Side-chain replacements in a minibinder against a hemerythrin domain protein

The target is a hemerythrin domain-containing protein from Actinomycetota.

Target sequence: MDGLDLLIADHNRFRGIFTRFQEAKDNEDVDEMGELADKLAFELKVHTDLEEKIFYPAVRKLDEEIAEVVDEGLQEHHVGDVLVEEASTLQPGEDEWVAKITVLIESVEHHIDEEEEELFPQVRTKSDAETRAEWGARMEAMKAEQGAPKPADAEKLSLDELKQLASEQQIANRSKMSREDLAAAVDAR

Starting binder sequence: MANLLSKEQLIKLYKKNEFLLEQAEELYEESKDNKQSKAKFKAIIKFLKYMLRKVGKAIEEKEAAQ

This is the structural model for those sequences.
Amino acid sequence: MDGLDLLIADHNRFRGIFTRFQEAKDNEDVDEMGELADKLAFELKVHTDLEEKIFYPAVRKLDEEIAEVVDEGLQEHHVGDVLVEEASTLQPGEDEWVAKITVLIESVEHHIDEEEEELFPQVRTKSDAETRAEWGARMEAMKAEQGAPKPADAEKLSLDELKQLASEQQIANRSKMSREDLAAAVDAR
Amino acid sequence: MANLLSKEQLIKLYKKNEFLLEQAEELYEESKDNKQSKAKFKAIIKFLKYMLRKVGKAIEEKEAAQ
């Protein structure tokens, strides 16, 4: 799978988690809020590790402007890390915890929007499809090693099952996704 | 964001982010000779400005709903 498409699938899954967190808050479902926050924290750590260990080192070599955006992204990863750590010291459902998770959600939205708007188009222009597929294979292998959701988990699902799962998980942009994109975006474990 | 927090929480967050932005801009100017610190505070400033815009919009939406 193209490595950029793999990362975008994660971003759309995170957007789904944000939507589900809002719904859980509206329903005063504190247990679900806590579970979604834990899911976000775990998957975000794996996602940023993929970028820091595989994606960023590879793409910063393509162009000096790309390297500058990568450096900015690394600081945004650090902001996310701090917010996750601070949230871990708070009680789910309390006002301070909800405020901290809200700031975390906004920091992640800012980061993934910046990547999709400023970084990924430049990377696509300056790389070929074979190279991006190699990055994708390496990142998927690391997802498997870390126990994160990955495309292979959905390999046996029909398109209808993938669409149902994507709807349940509130995967962003799901109506525009190919089967391959849906398989990467859903949590089918 | 508007549905996650009350108007009172949003106003508190806005004031906190205004203060943090002022501090971050000062630290950015003080770190001009250190490339790593400069990049760090530049990223923080960018995020805080984003937050002020988002929180400000959310406060306006709460006020319009009253």

All structures and effects on binding here are computed by a model that predicts and judges the interface, and none is measured.

Ala43→Leu is likely, relative to the starting design, to be highly detrimental to binding. Ala43, in the binder's second helix, rests against target Gln75. With leucine there, the model cannot place the binder with confidence, so no new contacts can be read. The spot may have too little room for a larger, branched side chain. The starting design remains the parent, the best design so far, on which each candidate is built.

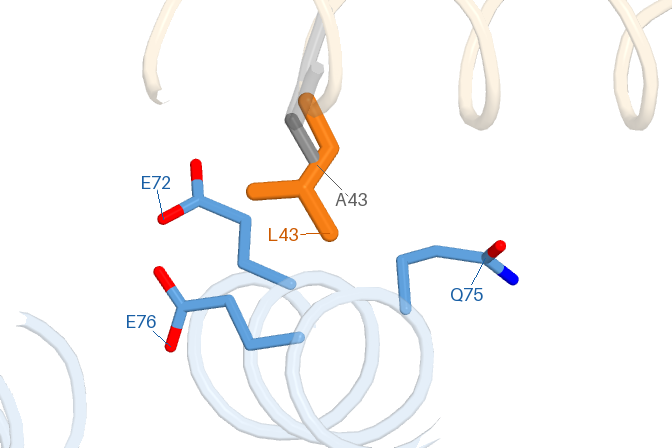
Ala43→Leu beside target Glu72, Gln75 and Glu76, with the old side chain in gray, the new one in orange and target residues in blue. In every panel, a dashed line is a polar contact in that particular model; only those that persist from model to model count as bonds in the text.

Given Gln9→Met + Phe47→Leu, the candidate is expected to fall short of the parent. In the first helix, Gln9 only grazes target Asp95, whereas Met9 lies against target Ala99. In the second, Leu47 meets the same target residues as Phe47: Val79, Ser107 and His110. The binder's N-terminal loop also shifts, and its Asn3 loses a backbone hydrogen bond to target Gln22. Leucine may cover the histidine less well than a flat ring does, but the cost cannot be assigned to either replacement.

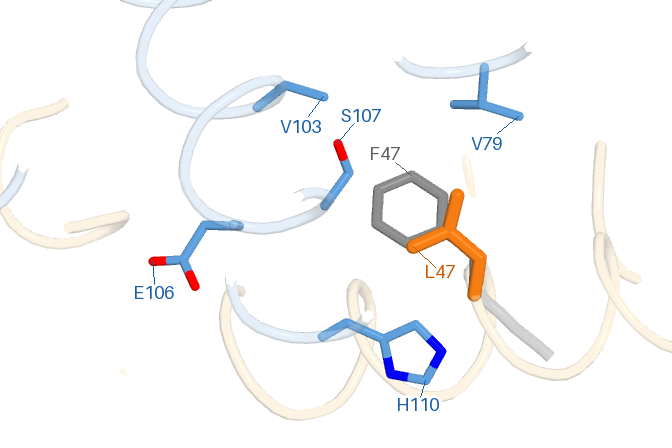
Phe47→Leu with target Val79, Val103, Glu106, Ser107 and His110.

According to the structural model, Lys16→Gln + Leu48→Ser increases binding. Lys16, in the first helix, sits near the like charge of target Lys100, while neutral Gln16 makes no lasting contact. Position 48, in the second helix, stays clear of the target as either residue. Elsewhere, binder Ala39, Lys42 and Lys46 gain contacts with target Asp71, Glu72 and Glu118, respectively, while binder Asn3 and Ala43 lose theirs. Relief of charge repulsion is a plausible reason for the gain, though neither replacement is tested alone. Both pass into the new parent.

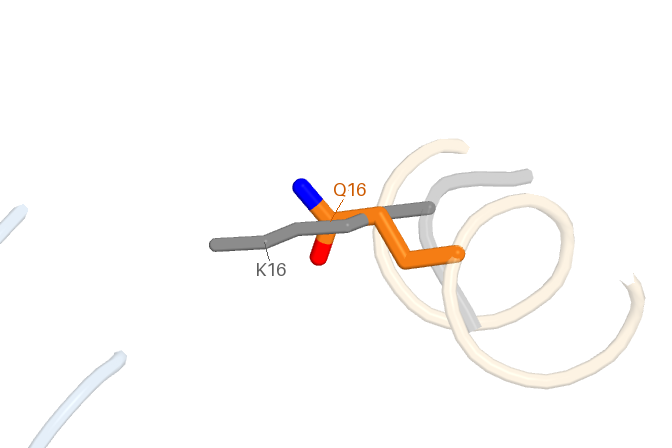
Lys16→Gln, with no target residue near enough to be drawn.

With Leu4→Gln + Lys54→Tyr in place, the binder is predicted to underperform the parent by a wide margin. Leu4, in the N-terminal loop, nestles against target Phe21, Gln22, Lys25 and Thr102, and Lys54, in the second helix, forms a salt bridge with target Glu106. The candidate has no reliable bound arrangement. It gives up a hydrophobic contact and a charge pair together, and either loss could be responsible.

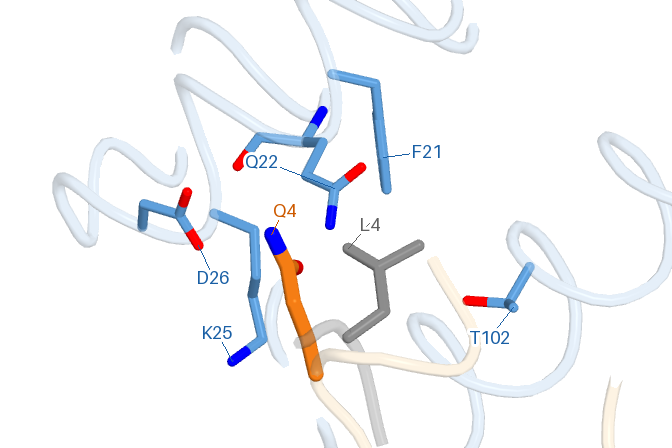
Leu4→Gln, with the candidate laid onto the parent's pose, near target Phe21, Gln22, Lys25, Asp26 and Thr102.

Lys35→Arg is likely to be beneficial for binding relative to the parent. Lys35, in the second helix, has no stable partner on the target. Arg35 forms salt bridges with target Glu64 and Asp71, although it also approaches target Arg60, and binder Lys46 loses its bridge to target Glu118. The side-chain charge is unchanged, so the advantage probably comes from arginine's reach and its broad guanidinium group, which can engage neighboring carboxylates. Arg35 is carried forward.

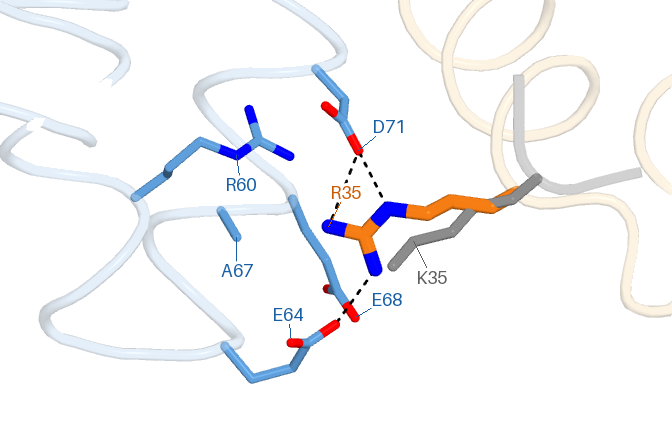
Lys35→Arg with target Arg60, Glu64, Ala67, Glu68 and Asp71.

Given Arg35→Gln, the candidate is expected to bind less well than the parent. The shorter, neutral glutamine loses the bridges to target Glu64 and Asp71 and finds nothing in their place. It also escapes target Arg60, which suggests that attraction to the acids outweighs that repulsion. The parent keeps Arg35.

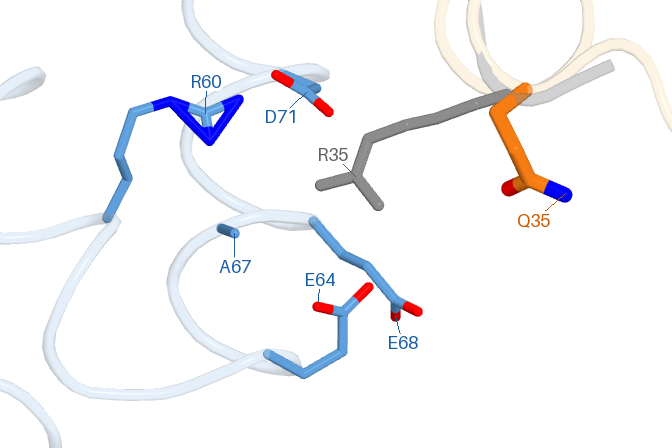
Arg35→Gln with target Arg60, Glu64, Ala67, Glu68 and Asp71.

According to the structural model, Leu5→Trp sharply decreases binding. Leu5, in the N-terminal loop, fits against target Val98, Ala99 and Thr102. Trp5 leaves Val98, extends to target Val103 and Glu106, and hydrogen-bonds to the backbone of Ala99. Meanwhile binder Leu13 comes off Val103, and binder Gln9 loses the hydrogen bond it makes in the parent to the backbone of target Asp95. The bulky indole appears to win its contacts by displacing its neighbors.

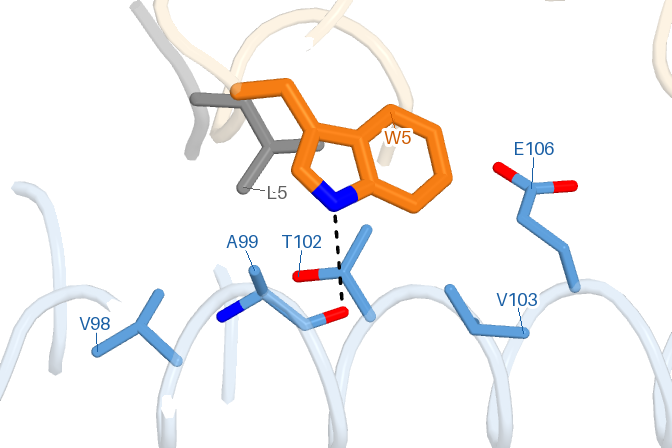
Leu5→Trp with target Val98, Ala99, Thr102, Val103 and Glu106.

With Lys46→Arg in place, the binder is predicted to roughly match the parent. Lys46, in the second helix, pairs with target Glu72 and Glu114. Arginine keeps those salt bridges and adds target Glu118, without a clear benefit. Either positive side chain seems to satisfy this acidic patch, and Lys46 stays.

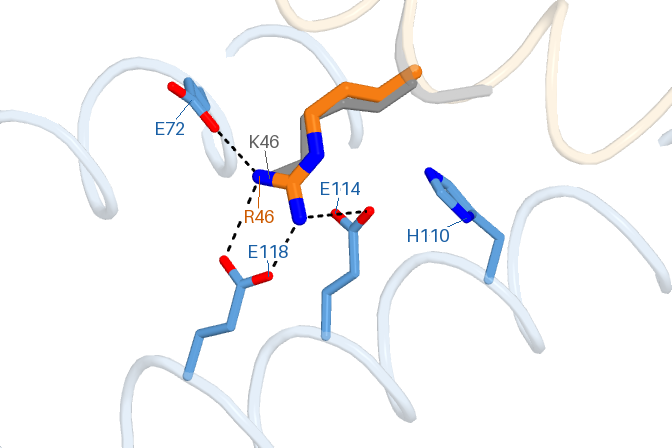
Lys46→Arg with target Glu72, His110, Glu114 and Glu118.

Leu5→Asp + Gln9→Arg is likely to be very damaging to binding compared with the parent. Asp5 abandons the target's Val98, Ala99 and Thr102 patch, and Arg9 only brushes target Asp95, where glutamine bonded to the backbone. Binder Leu4 also lifts off target Phe21, Gln22 and Lys25. A carboxylate is costly to bury against a largely nonpolar surface, which could explain the loosened loop, although Arg9 may contribute.

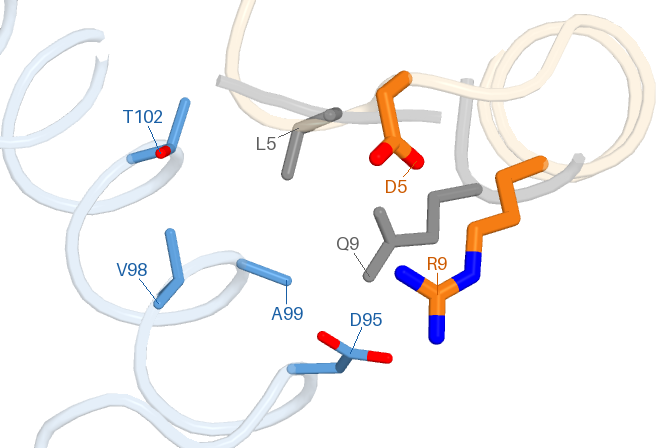
Leu5→Asp + Gln9→Arg with target Asp95, Val98, Ala99 and Thr102.

Given Leu4→Ile + Lys46→Gln, the candidate is expected to fall far short of the parent. Ile4 holds on to target Phe21, Gln22 and Lys25 but not Thr102. Gln46 cannot form the salt bridges to target Glu72 and Glu114 and only skims the surface. Binder Lys54 also parts from target Glu106, while the backbone of binder Ala2 gains a hydrogen bond there. The lost charge pairs are a reasonable suspect, but their effect is not separated from that of Ile4.

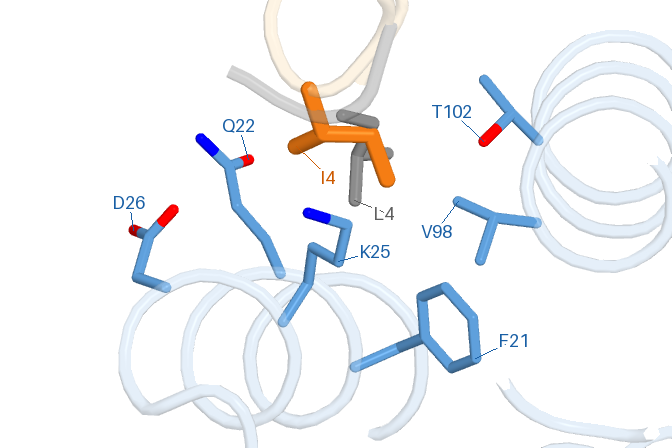
Leu4→Ile with target Phe21, Gln22, Lys25, Asp26, Val98 and Thr102.

According to the structural model, Leu13→Met + Arg35→Gln decreases binding. Met13, in the first helix, lies against target Val103 just as leucine does, and Gln35 again gives up target Glu64 and Asp71. Since Arg35→Gln alone produces a similar predicted decline, it probably accounts for this one, and methionine offers no evident rescue.

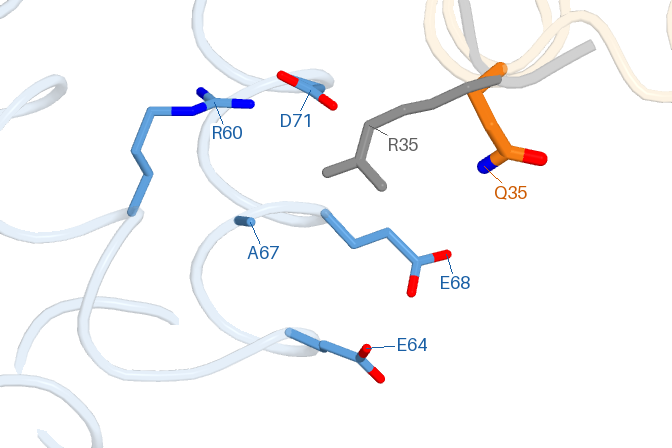
Arg35→Gln with target Arg60, Glu64, Ala67, Glu68 and Asp71.

With Arg35→Ile + Lys46→Glu in place, the binder is predicted to underperform the parent severely. Ile35 makes only glancing contact with target Asp71 and cannot replace arginine's salt bridges. Glu46 trades the bridges to target Glu72 and Glu114 for a position near the like charges of target Glu72 and Glu76. Both changes plausibly work against this acidic face, and a new contact between binder Phe47 and target Val103 does not make up for them.

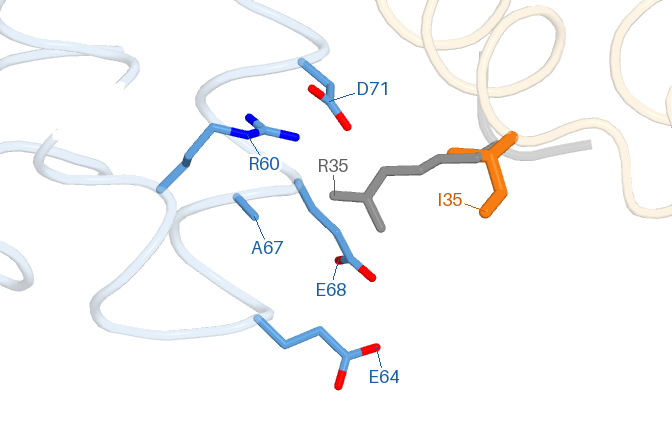
Arg35→Ile with target Arg60, Glu64, Ala67, Glu68 and Asp71.

Leu5→Ile + Phe47→Glu is likely, relative to the parent, to be strongly detrimental to binding. Ile5 keeps target Ala99 and Thr102 but misses Val98, and binder Leu4 slips off target Phe21. Glu47 hydrogen-bonds to target Ser107 and His110, against which the phenyl ring previously rested. Those bonds may not repay the loss of the ring and the burial of a charge, and isoleucine's different branching may also fit the loop poorly.

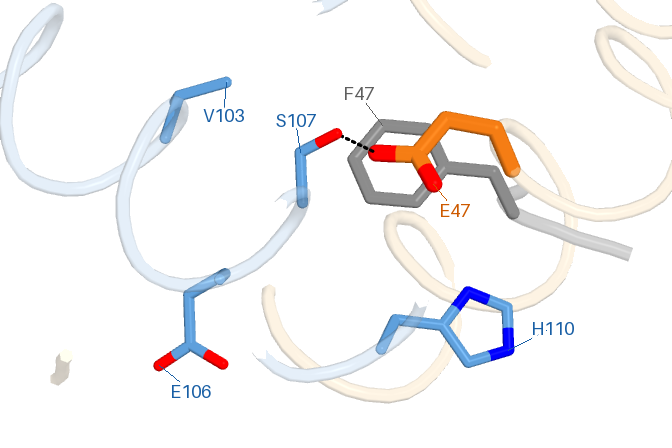
Phe47→Glu with target Val103, Glu106, Ser107 and His110.

Given Ala2→Val + Gln36→Glu, the candidate is expected to surpass the parent. Ala2, in the N-terminal loop, has no persistent contact, whereas Val2 leans on target Glu106 and hydrogen-bonds to it through the binder backbone. Position 36, in the second helix, goes from no contact to a faint touch on target Gln75. Binder Met1 gains target Phe18 and Gln22, while binder Leu4 loses target Thr102. The contacts point toward a better seated loop, but Val2 is not tested apart from Glu36. Both join the parent.

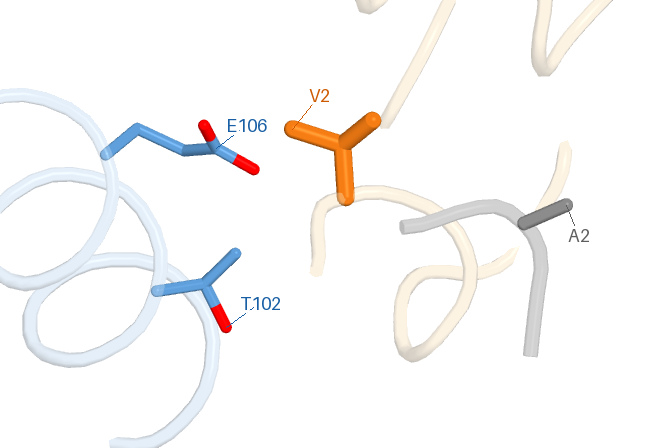
Ala2→Val, with the old binder laid onto the new pose, beside target Thr102 and Glu106.

According to the structural model, Arg35→Met + Ala39→Asn greatly decreases binding. Methionine is long but uncharged, and it loses arginine's bridges to target Glu64 and Asp71. One helical turn away, Ala39 sits snugly on target Asp71 and Glu72, whereas Asn39 hardly reaches target Asp71 and Gln75. The missing bridges probably matter, and asparagine may also suit this close approach of the helices poorly.

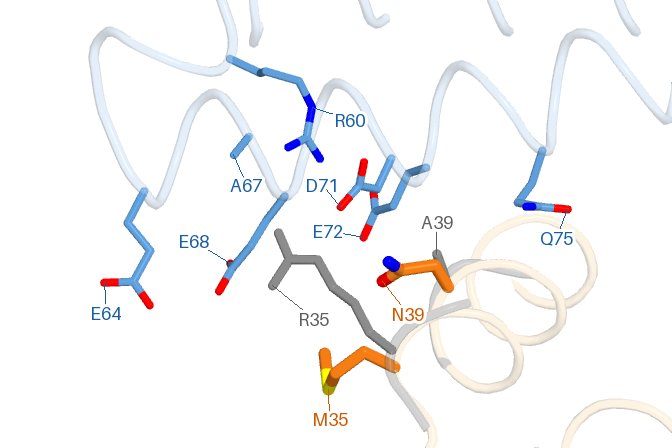
Arg35→Met + Ala39→Asn with target Arg60, Glu64, Ala67, Glu68, Asp71, Glu72 and Gln75.

With Gln9→Glu + Phe47→Tyr in place, the binder is predicted to fall well behind the parent. Glu9 loses the hydrogen bond to the backbone of target Asp95, consistent with a carboxylate lacking glutamine's amide donor. Tyr47 keeps target Ser107 and His110 but loses Val103 and Glu106, which Phe47 reaches in this parent. Binder Leu5 also comes off target Val98, and binder Ala39 off target Glu72. The added hydroxyl may shift the helix, though either replacement could drive the decline.

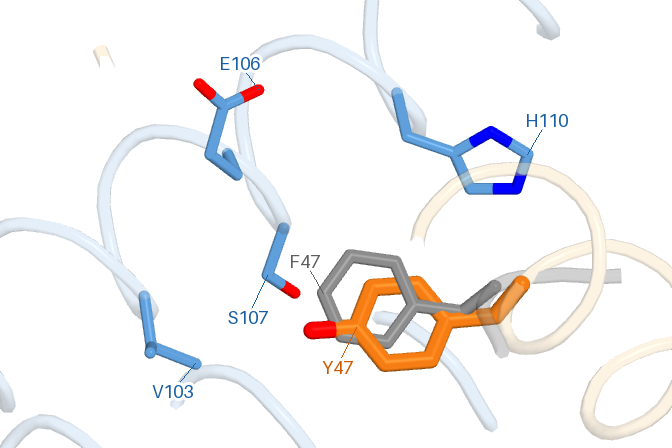
Phe47→Tyr with target Val103, Glu106, Ser107 and His110.

The best design overall carries Ala2→Val + Lys16→Gln + Lys35→Arg + Gln36→Glu + Leu48→Ser. It is predicted to bind far better than the starting design, and its interface is modelled with confidence.

Final binder sequence: MVNLLSKEQLIKLYKQNEFLLEQAEELYEESKDNRESKAKFKAIIKFSKYMLRKVGKAIEEKEAAQ

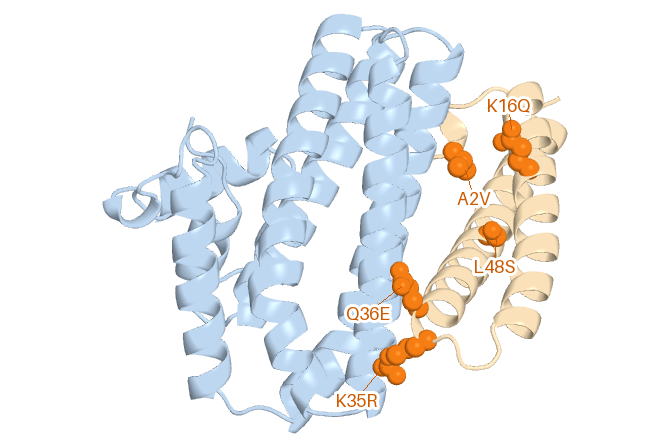
The whole final complex, with the target in pale blue, the binder in pale orange and side chains that differ from the start as orange spheres.

The predictions favor a binder that offers nonpolar side chains of the right shape to one part of this target and positive charge to another. In the binder's N-terminal loop, they favor Met1 by target Phe18 and Ile105, Val2 by target Glu106, Leu4 on target Phe21, and Leu5 on target Val98, Ala99 and Thr102. In the first helix, the favored design has Gln9 bonded to the backbone of target Asp95, Leu13 on target Val103, and a neutral residue at position 16.

Along the second helix, the predictions favor arginine at 35 for target Glu64 and Asp71, and lysine or arginine at 46 for target Glu72 and Glu114. Binder Lys42 pairs with target Glu72, and binder Tyr50, Met51 and Lys54 gather around target Glu106. Among these sit small alanines at 39 and 43, and Phe47 against target Ser107 and His110.

The clearest things to avoid, each predicted to hurt on its own, are leucine at 43, tryptophan at 5, and glutamine or lysine in place of Arg35. Removing the positive charge at 46 or 54, or replacing Leu4, Gln9, Ala39 or Phe47, is also disfavored, though only on the evidence of paired replacements. A new contact does not guarantee a predicted gain, particularly when it displaces existing ones.